The target is a TIGR03792 family protein from the Terrabacteria group, possibly just one domain of it: MQGYTYTKGEHYPVEHLVFKVAPEDVEHYLAVDHEIWTLKEAYAPGFDHIPFLYKEVWVNDNKPGEIHFIFVWESIESWRKIDDKEYQAKLIKEFDEKFGRPYEFIRCVQNEENFGVHRVSRFERI

The starting design is an 84-residue minibinder: MKEEVEKFIDILRSFLEYLAENGAFDEEDIEKMKEFLRKVKELLKSDDLSDDQRAFLRYAKTRLKIYLYRFYEFGEDDADLLSP

Backbone model:
Amino acid sequence: MQGYTYTKGEHYPVEHLVFKVAPEDVEHYLAVDHEIWTLKEAYAPGFDHIPFLYKEVWVNDNKPGEIHFIFVWESIESWRKIDDKEYQAKLIKEFDEKFGRPYEFIRCVQNEENFGVHRVSRFERI
Amino acid sequence: MKEEVEKFIDILRSFLEYLAENGAFDEEDIEKMKEFLRKVKELLKSDDLSDDQRAFLRYAKTRLKIYLYRFYEFGEDDADLLSP
Repeated sequence: MQGYTYTKGEHYPVEHLVFKVAPEDVEHYLAVDHEIWTLKEAYAPGFDHIPFLYKEVWVNDNKPGEIHFIFVWESIESWRKIDDKEYQAKLIKEFDEKFGRPYEFIRCVQNEENFGVHRVSRFERI
Repeated sequence: MKEEVEKFIDILRSFLEYLAENGAFDEEDIEKMKEFLRKVKELLKSDDLSDDQRAFLRYAKTRLKIYLYRFYEFGEDDADLLSP
């Protein structure tokens, strides 16, 4: 019988971003996103651990070039600490220089809910 | 109203260049970003834009959204700024 973990009673804020690039640029976008956004946020100054529980990246098969980023943060306070203006400005510049192609920021789903979306439970097979 | 759009685009381009050079944004900059983003979103609903105007306004929309997302703490009155 396959095992599972199940946690409940959680309160982990969710960040959900939607971007769009030319379909031929998706692989490049994801590589630069990993190097600049994922790794630099995972090892951000001021933390002795990774401040998000996980990050997933989804693509939309019906809208080529549409990319979804899902973070589950350990807390809203940790997410706000990543918001250091000088650090964020540096990362924006590094990303733009390394990606070097057009892209669009389509929407920020959790912001439409005033950051009111959080994970309460997780079922995961082992 | 195309001449008014071109004047706005010139102002917006200069503002975006300022943002890219400075890296630190005060409260006045944030308020301009919000007002410009609202204007850009309204202009993009129009059928009267040239291809170049539309391309620039779409670019500007993304730039403003990125800066606001990273630098502004949103309240309920502003929650729709980062929507399409």

The target's site combines a strand surface (Glu15, Leu17, Phe19 and Glu104 to Cys108) with helical residues including Trp37, Lys85, Gln88, Ile92 and Asp96. The binder meets it mainly with helix 3, while helix 4 lies near the target's Cys108 and Asn111. All structures here are computed, and every verdict on binding comes from a prediction, not a measurement. Mutations are always in the binder.

What happens with Thr62 to Ile in helix 3, loop mutation Phe74 to Trp, and Ala79 to Leu and Leu82 to Gln in helix 4?

Result: The modelled interface deteriorates sharply, and the variant cannot be placed reliably. Thr62 hydrogen-bonds to the backbone of the target's Phe105. Isoleucine lacks its hydroxyl, one possible cause among four mutations.

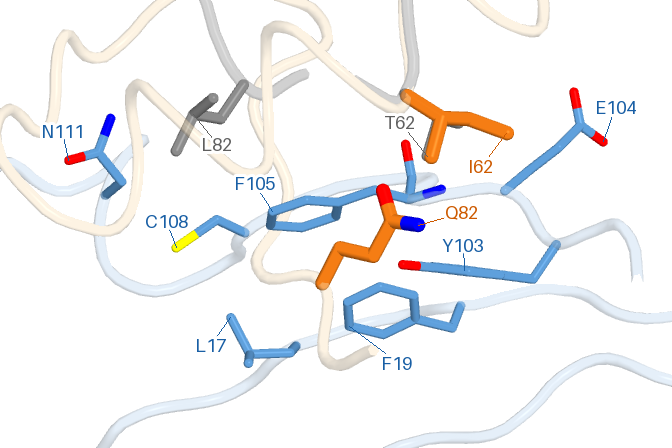
Leu82 to Gln and Thr62 to Ile, overlaid on the earlier pose near the target's Phe105 and Cys108, with old side chains gray, new ones orange and target residues blue. Throughout, dashed lines are the polar contacts of just the one model drawn; some don't hold up in repeat predictions, and the text doesn't count them.

How about Asp78 to Gln in helix 4, with loop mutations Phe25 to Arg and Pro84 to Trp?

Result: Computed binding goes down. Gln78 gains a hydrogen bond to the target's Asn111, but Trp84 abandons proline's contacts with the target's Ile106 and Arg107. Helix 4 also loses its backbone hydrogen bonds to the target.

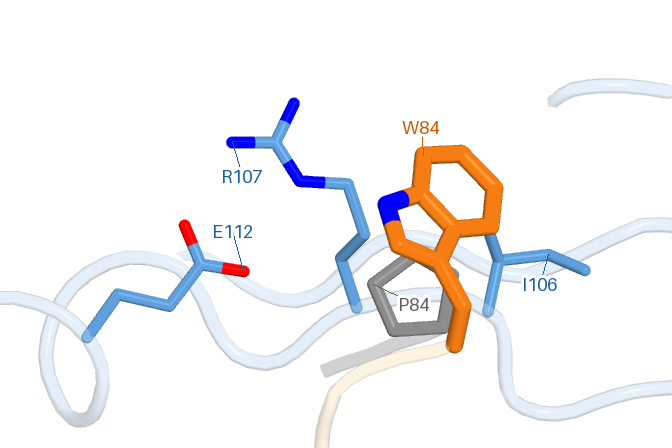
Pro84 to Trp beside the target's Ile106, Arg107 and Glu112.

What comes of Arg70 to His and Phe71 to Lys in helix 3, plus Ala79 to Glu?

Result: This variant is predicted to bind more weakly. His70 gives up arginine's salt bridge to the target's Glu41 and its contacts with Trp37, Gln88 and Ile92. Lys71 touches only the target's Lys85, so much of the helical surface goes uncovered.

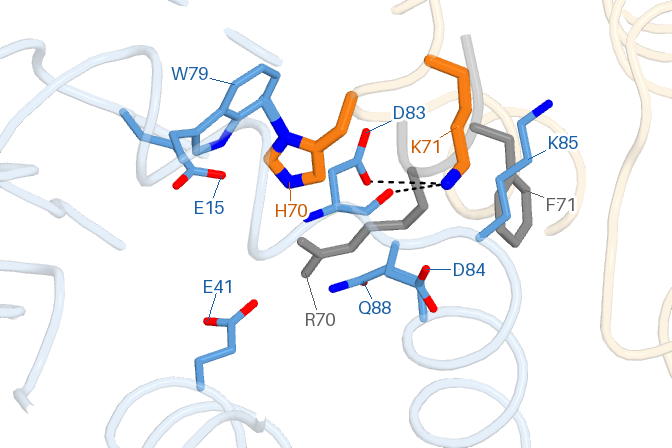
Arg70 to His and Phe71 to Lys near the target's Glu41, Asp83 and Lys85.

What if helix 3 takes Thr62 to Lys, Arg63 to His and Tyr69 to Arg, alongside Phe74 to Ser?

Result: Computed binding drops steeply, with no dependable pose. Tyr69 lies against the target's Leu17, Phe105 and Cys108, a greasy patch that probably suits arginine poorly, though the other mutations may contribute.

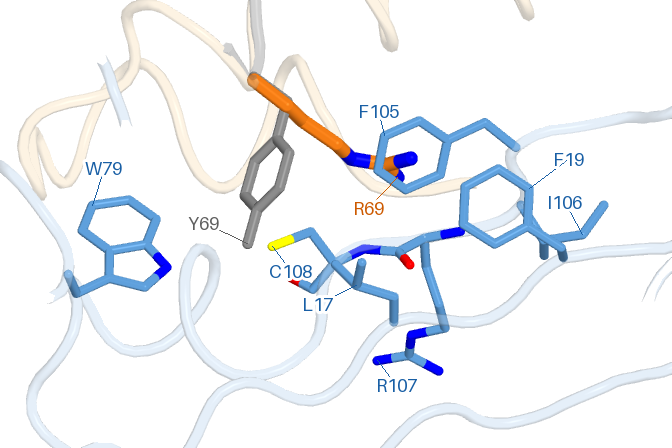
Tyr69 to Arg, overlaid on the earlier pose near the target's Leu17, Phe105 and Cys108.

And Tyr69 to Asn, with Glu76 to Arg, Asp78 to Glu and Ala79 to His in helix 4?

Result: The modelled interface deteriorates badly, leaving the binder's position uncertain. Asparagine may be too small to cover the patch under Tyr69 and reach its hydrogen-bond partners, the target's Glu15 and Gln110.

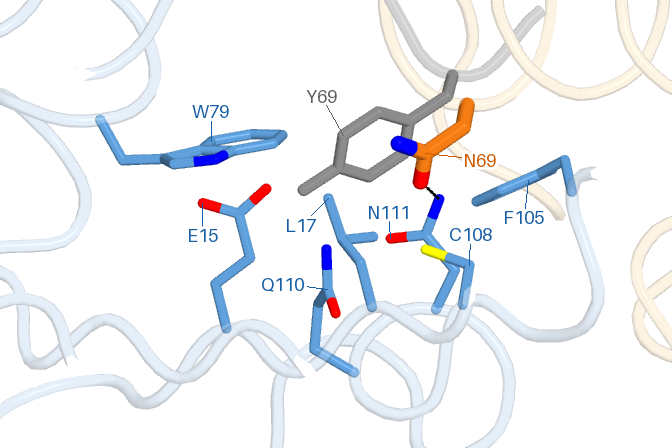
Tyr69 to Asn among the target's Glu15, Leu17 and Gln110.

How do Ile66 to Tyr and Phe71 to Ala in helix 3 fare with Pro84 to Asp?

Result: The variant is predicted to bind far more weakly, and no trustworthy pose emerges. Tyrosine may crowd the space Ile66 fills beside the target's Ile92 and Phe105, while alanine removes the ring covering the target's Lys85 and Ala89.

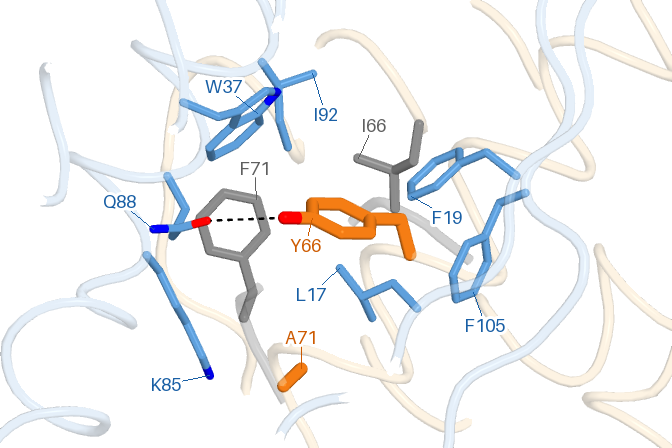
Ile66 to Tyr and Phe71 to Ala near the target's Lys85, Ile92 and Phe105.

What does pairing Arg70 to Tyr with Phe71 to His do?

Result: Computed binding goes down. Tyr70 still contacts the target's Trp37, Gln88 and Ile92, though without arginine's salt bridge or hydrogen bond. The more polar His71 keeps the target's Lys85 but loses Gln88, Ala89 and Ile92.

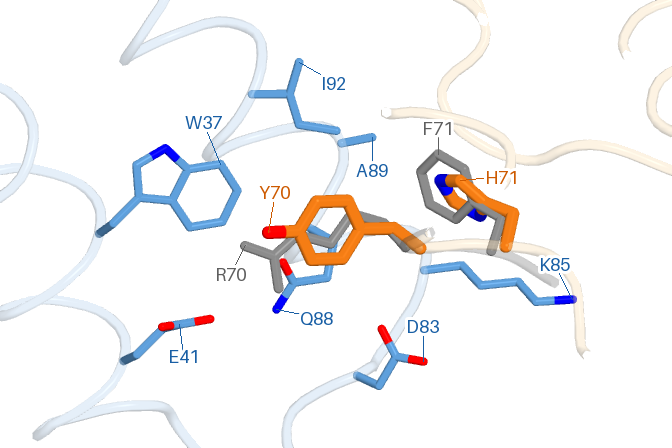
Arg70 to Tyr and Phe71 to His near the target's Trp37, Lys85 and Ile92.

What about Arg63 to Tyr, Tyr69 to Phe and Arg70 to Lys, all in helix 3?

Result: The modelled interface deteriorates greatly, with no credible placement. Tyr63 cannot replace arginine's salt bridge to the target's Asp96, and Phe69 has no hydroxyl for the target's Glu15. Either could matter, as could Lys70.

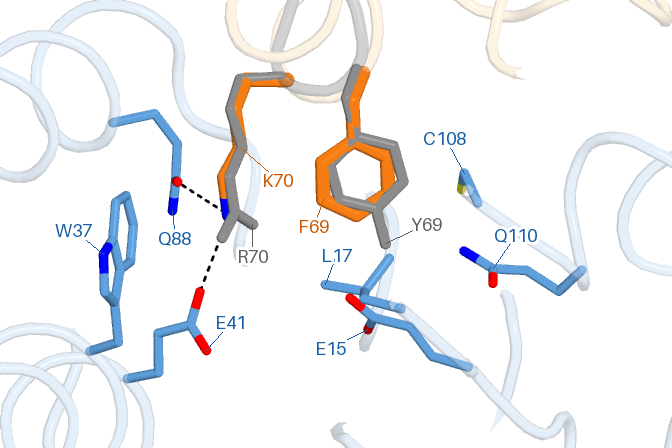
Tyr69 to Phe and Arg70 to Lys near the target's Glu15, Trp37 and Glu41.

How does Arg70 to Tyr do with loop mutation Tyr72 to Gly, Ala79 to Phe and Pro84 to Asp?

Result: The modelled interface improves, and this variant becomes the current lead. Tyr70 again rests against the target's Trp37, Gln88 and Ile92, now with Phe71 intact, which suggests His71 was the earlier liability. Gly72 has no lasting target contact, and Phe79 and Asp84 only graze the surface, so the contacts leave the gain unexplained.

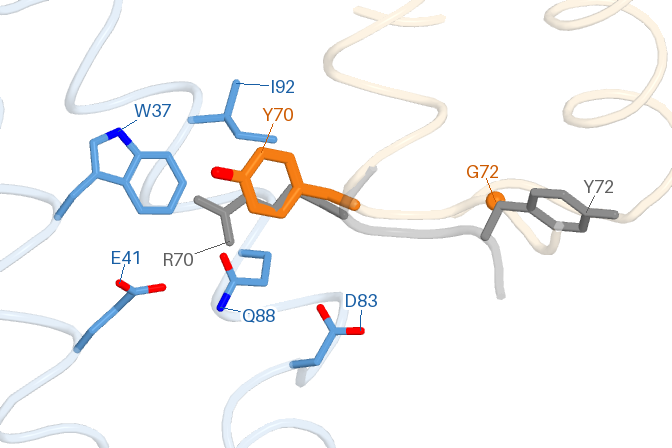
Arg70 to Tyr and Tyr72 to Gly, with the target's Trp37, Gln88 and Ile92.

On this new lead, what follows from Tyr69 to Arg and Phe79 to Tyr, with Ser83 to Arg and Asp84 to Asn in the tail?

Result: Computed binding falls a long way, and the pose becomes unreliable. The last three positions made only glancing contacts, so suspicion falls on losing the ring at 69.

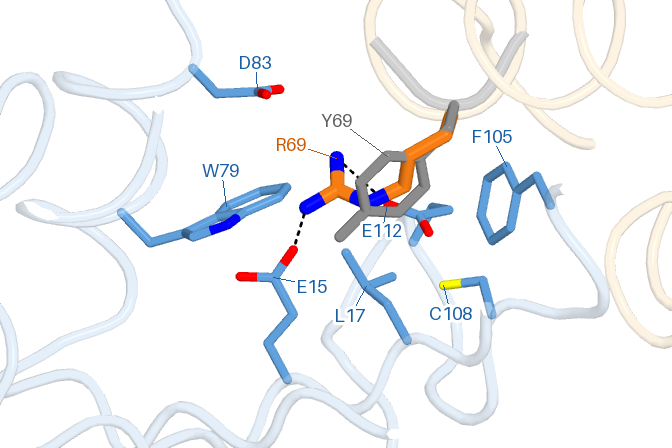
Tyr69 to Arg near the target's Glu15, Leu17 and Phe105.

What do Lys65 to Met and Ile66 to Met in helix 3 bring, together with Leu82 to Phe?

Result: This variant is predicted to bind more tightly and takes over as the current lead. Met65 stays against the target's Phe105 but drops lysine's hydrogen bonds to the target backbone. Met66 and Phe82 keep their predecessors' partners, and the binder's Tyr67 gains contact with the target's Ile92. A closer hydrophobic fit is plausible, though no mutation can be singled out.

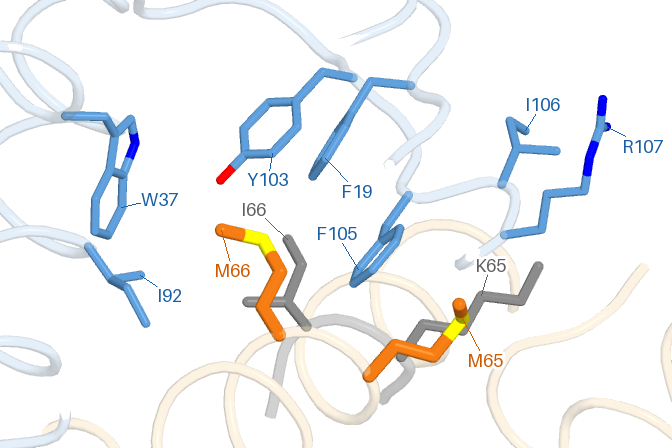
Ile66 to Met and Lys65 to Met beside the target's Ile92, Tyr103 and Phe105.

What happens when Tyr69 to Phe joins loop mutations Glu73 to Asp, Phe74 to Trp and Ser83 to Asn?

Result: Computed binding goes down sharply. Phe69 keeps tyrosine's packing but loses the hydrogen bonds to the target's Glu15 and Gln110. The shorter Asp73 loses the salt bridge to the target's Lys85. These polar losses may explain the drop.

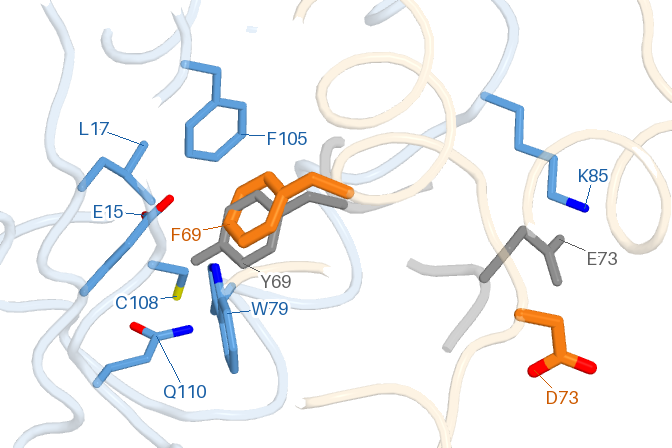
Tyr69 to Phe and Glu73 to Asp near the target's Glu15, Lys85 and Gln110.

And Tyr69 to Trp with Phe74 to Tyr?

Result: The modelled interface improves, making this variant the current lead. Trp69 keeps a hydrogen bond to the target's Glu15, though not Gln110, and its larger ring adds the target's Trp79 and Asn111. The binder's Phe25 and Met66 also gain contacts. Tyr74 only brushes the target, so tryptophan is the likelier contributor.

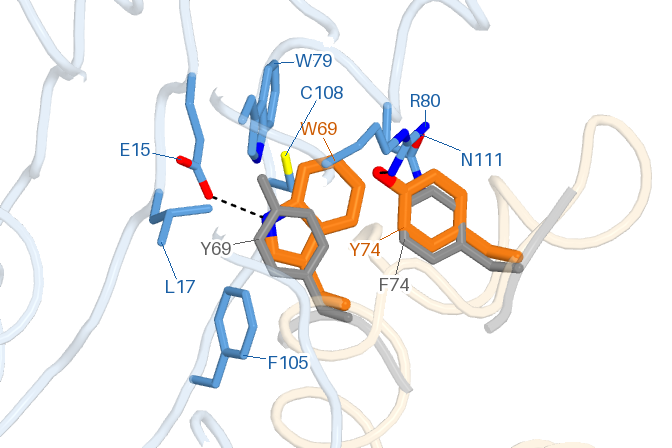
Tyr69 to Trp and Phe74 to Tyr near the target's Glu15, Trp79 and Asn111.

How do Met65 to Gln, Met66 to Trp, Phe71 to Asp and Ser83 to Asp play out?

Result: The prediction is for much weaker binding, and the pose shifts. Trp66 adds the target's Trp37, and Asp71 forms a salt bridge with its Lys85. However, Asp71 loses the target's Gln88 and Ala89, and Gln65 scarcely reaches its Phe105. Extra bulk at 66 may displace the helix.

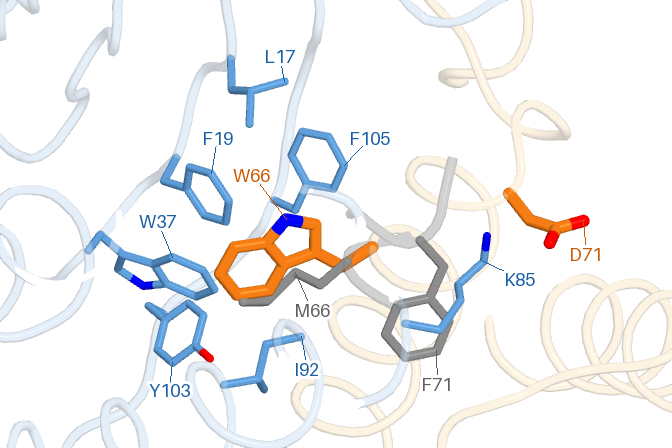
Met66 to Trp and Phe71 to Asp near the target's Trp37, Lys85 and Phe105.

What about Arg63 to Leu with Tyr74 to Glu?

Result: Computed binding plunges, with no reliable pose. Tyr74 was peripheral, so the likelier cause is that leucine cannot form arginine's salt bridge to the target's Asp96.

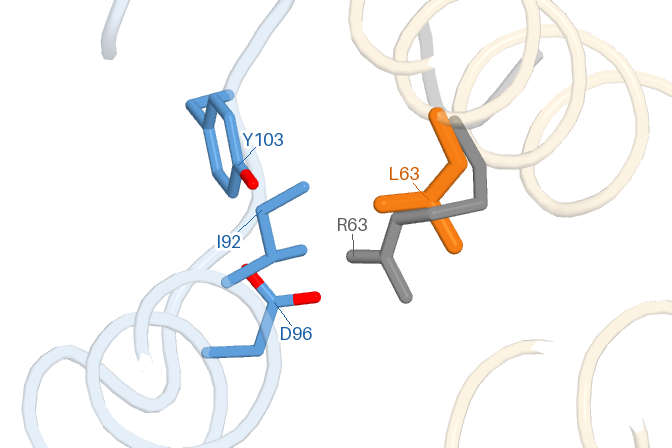
Arg63 to Leu beside the target's Ile92, Asp96 and Tyr103.

What is the effect of Arg63 to Glu with Phe82 to Leu?

Result: The modelled interface deteriorates severely. Glu63 puts a negative charge near the target's Asp96, probably turning attraction into repulsion. Leu82 keeps the backbone hydrogen bond to the target's Cys108 but no longer packs against it.

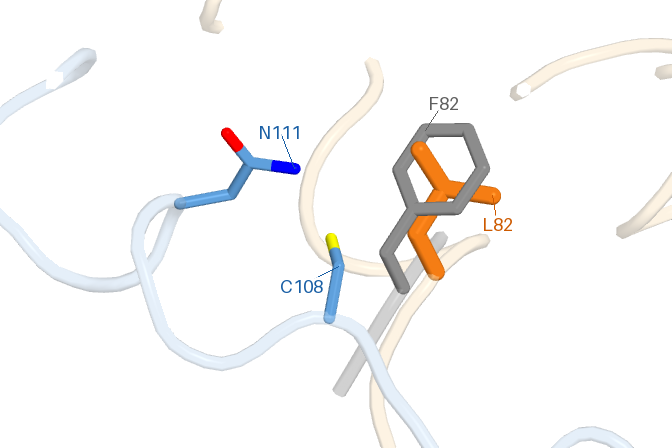
Phe82 to Leu beside the target's Cys108 and Asn111.

How do Arg58 to Leu and Phe71 to Met in helix 3 combine with Phe82 to Ile?

Result: This variant is predicted to bind far more weakly. Leu58 all but loses arginine's contact with the target's Glu104, and Met71 loses the target's Gln88. Ile82 keeps both interactions with the target's Cys108. These modest changes do not fully explain so large a drop.

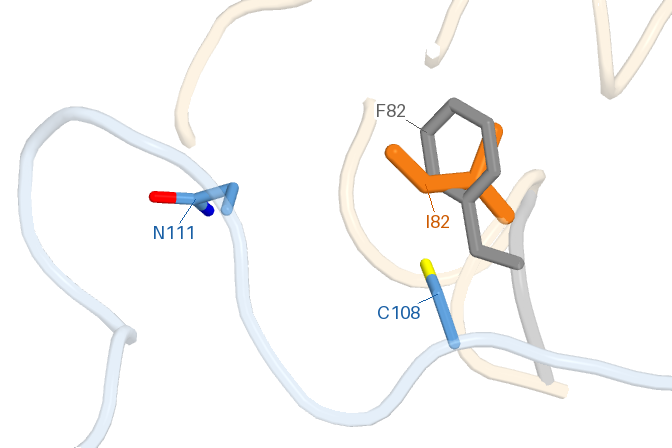
Phe82 to Ile beside the target's Cys108 and Asn111.

The best design overall carries forward Lys65 to Met, Ile66 to Met, Tyr69 to Trp, Arg70 to Tyr, Tyr72 to Gly, Phe74 to Tyr, Ala79 to Phe, Leu82 to Phe and Pro84 to Asp. It has a confidently modelled interface and is predicted to bind far more tightly than the starting design.

Its sequence is: MKEEVEKFIDILRSFLEYLAENGAFDEEDIEKMKEFLRKVKELLKSDDLSDDQRAFLRYAKTRLMMYLWYFGEYGEDDFDLFSD

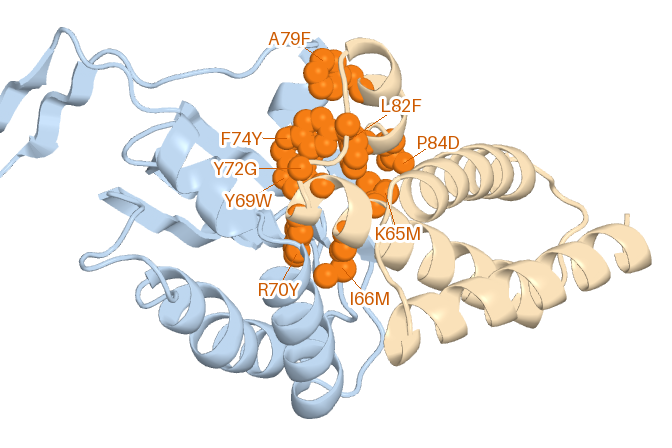
The final complex, with the target pale blue, the binder pale orange and side chains that differ from the start as orange spheres.

For this target, the predictions favor a hydrophobic face on helix 3, although mutations always came in groups and individual roles are inferred. Binder position 69 appears to need a large aromatic that can donate a hydrogen bond to the target's Glu15, such as tryptophan or tyrosine. Methionines at 65 and 66 cover the target's Phe105, while Tyr70 and Phe71 cover its helical surface around Gln88. In helix 4, Phe82 holds the target's Cys108 through packing and a backbone hydrogen bond.

The predictions also favor keeping the polar anchors: Arg63 for the target's Asp96, Thr62 for its Phe105 backbone and Glu73 for its Lys85. They argue against replacing Arg63 or Phe71, against bulky aromatics at 66, and against arginine, asparagine or phenylalanine at 69.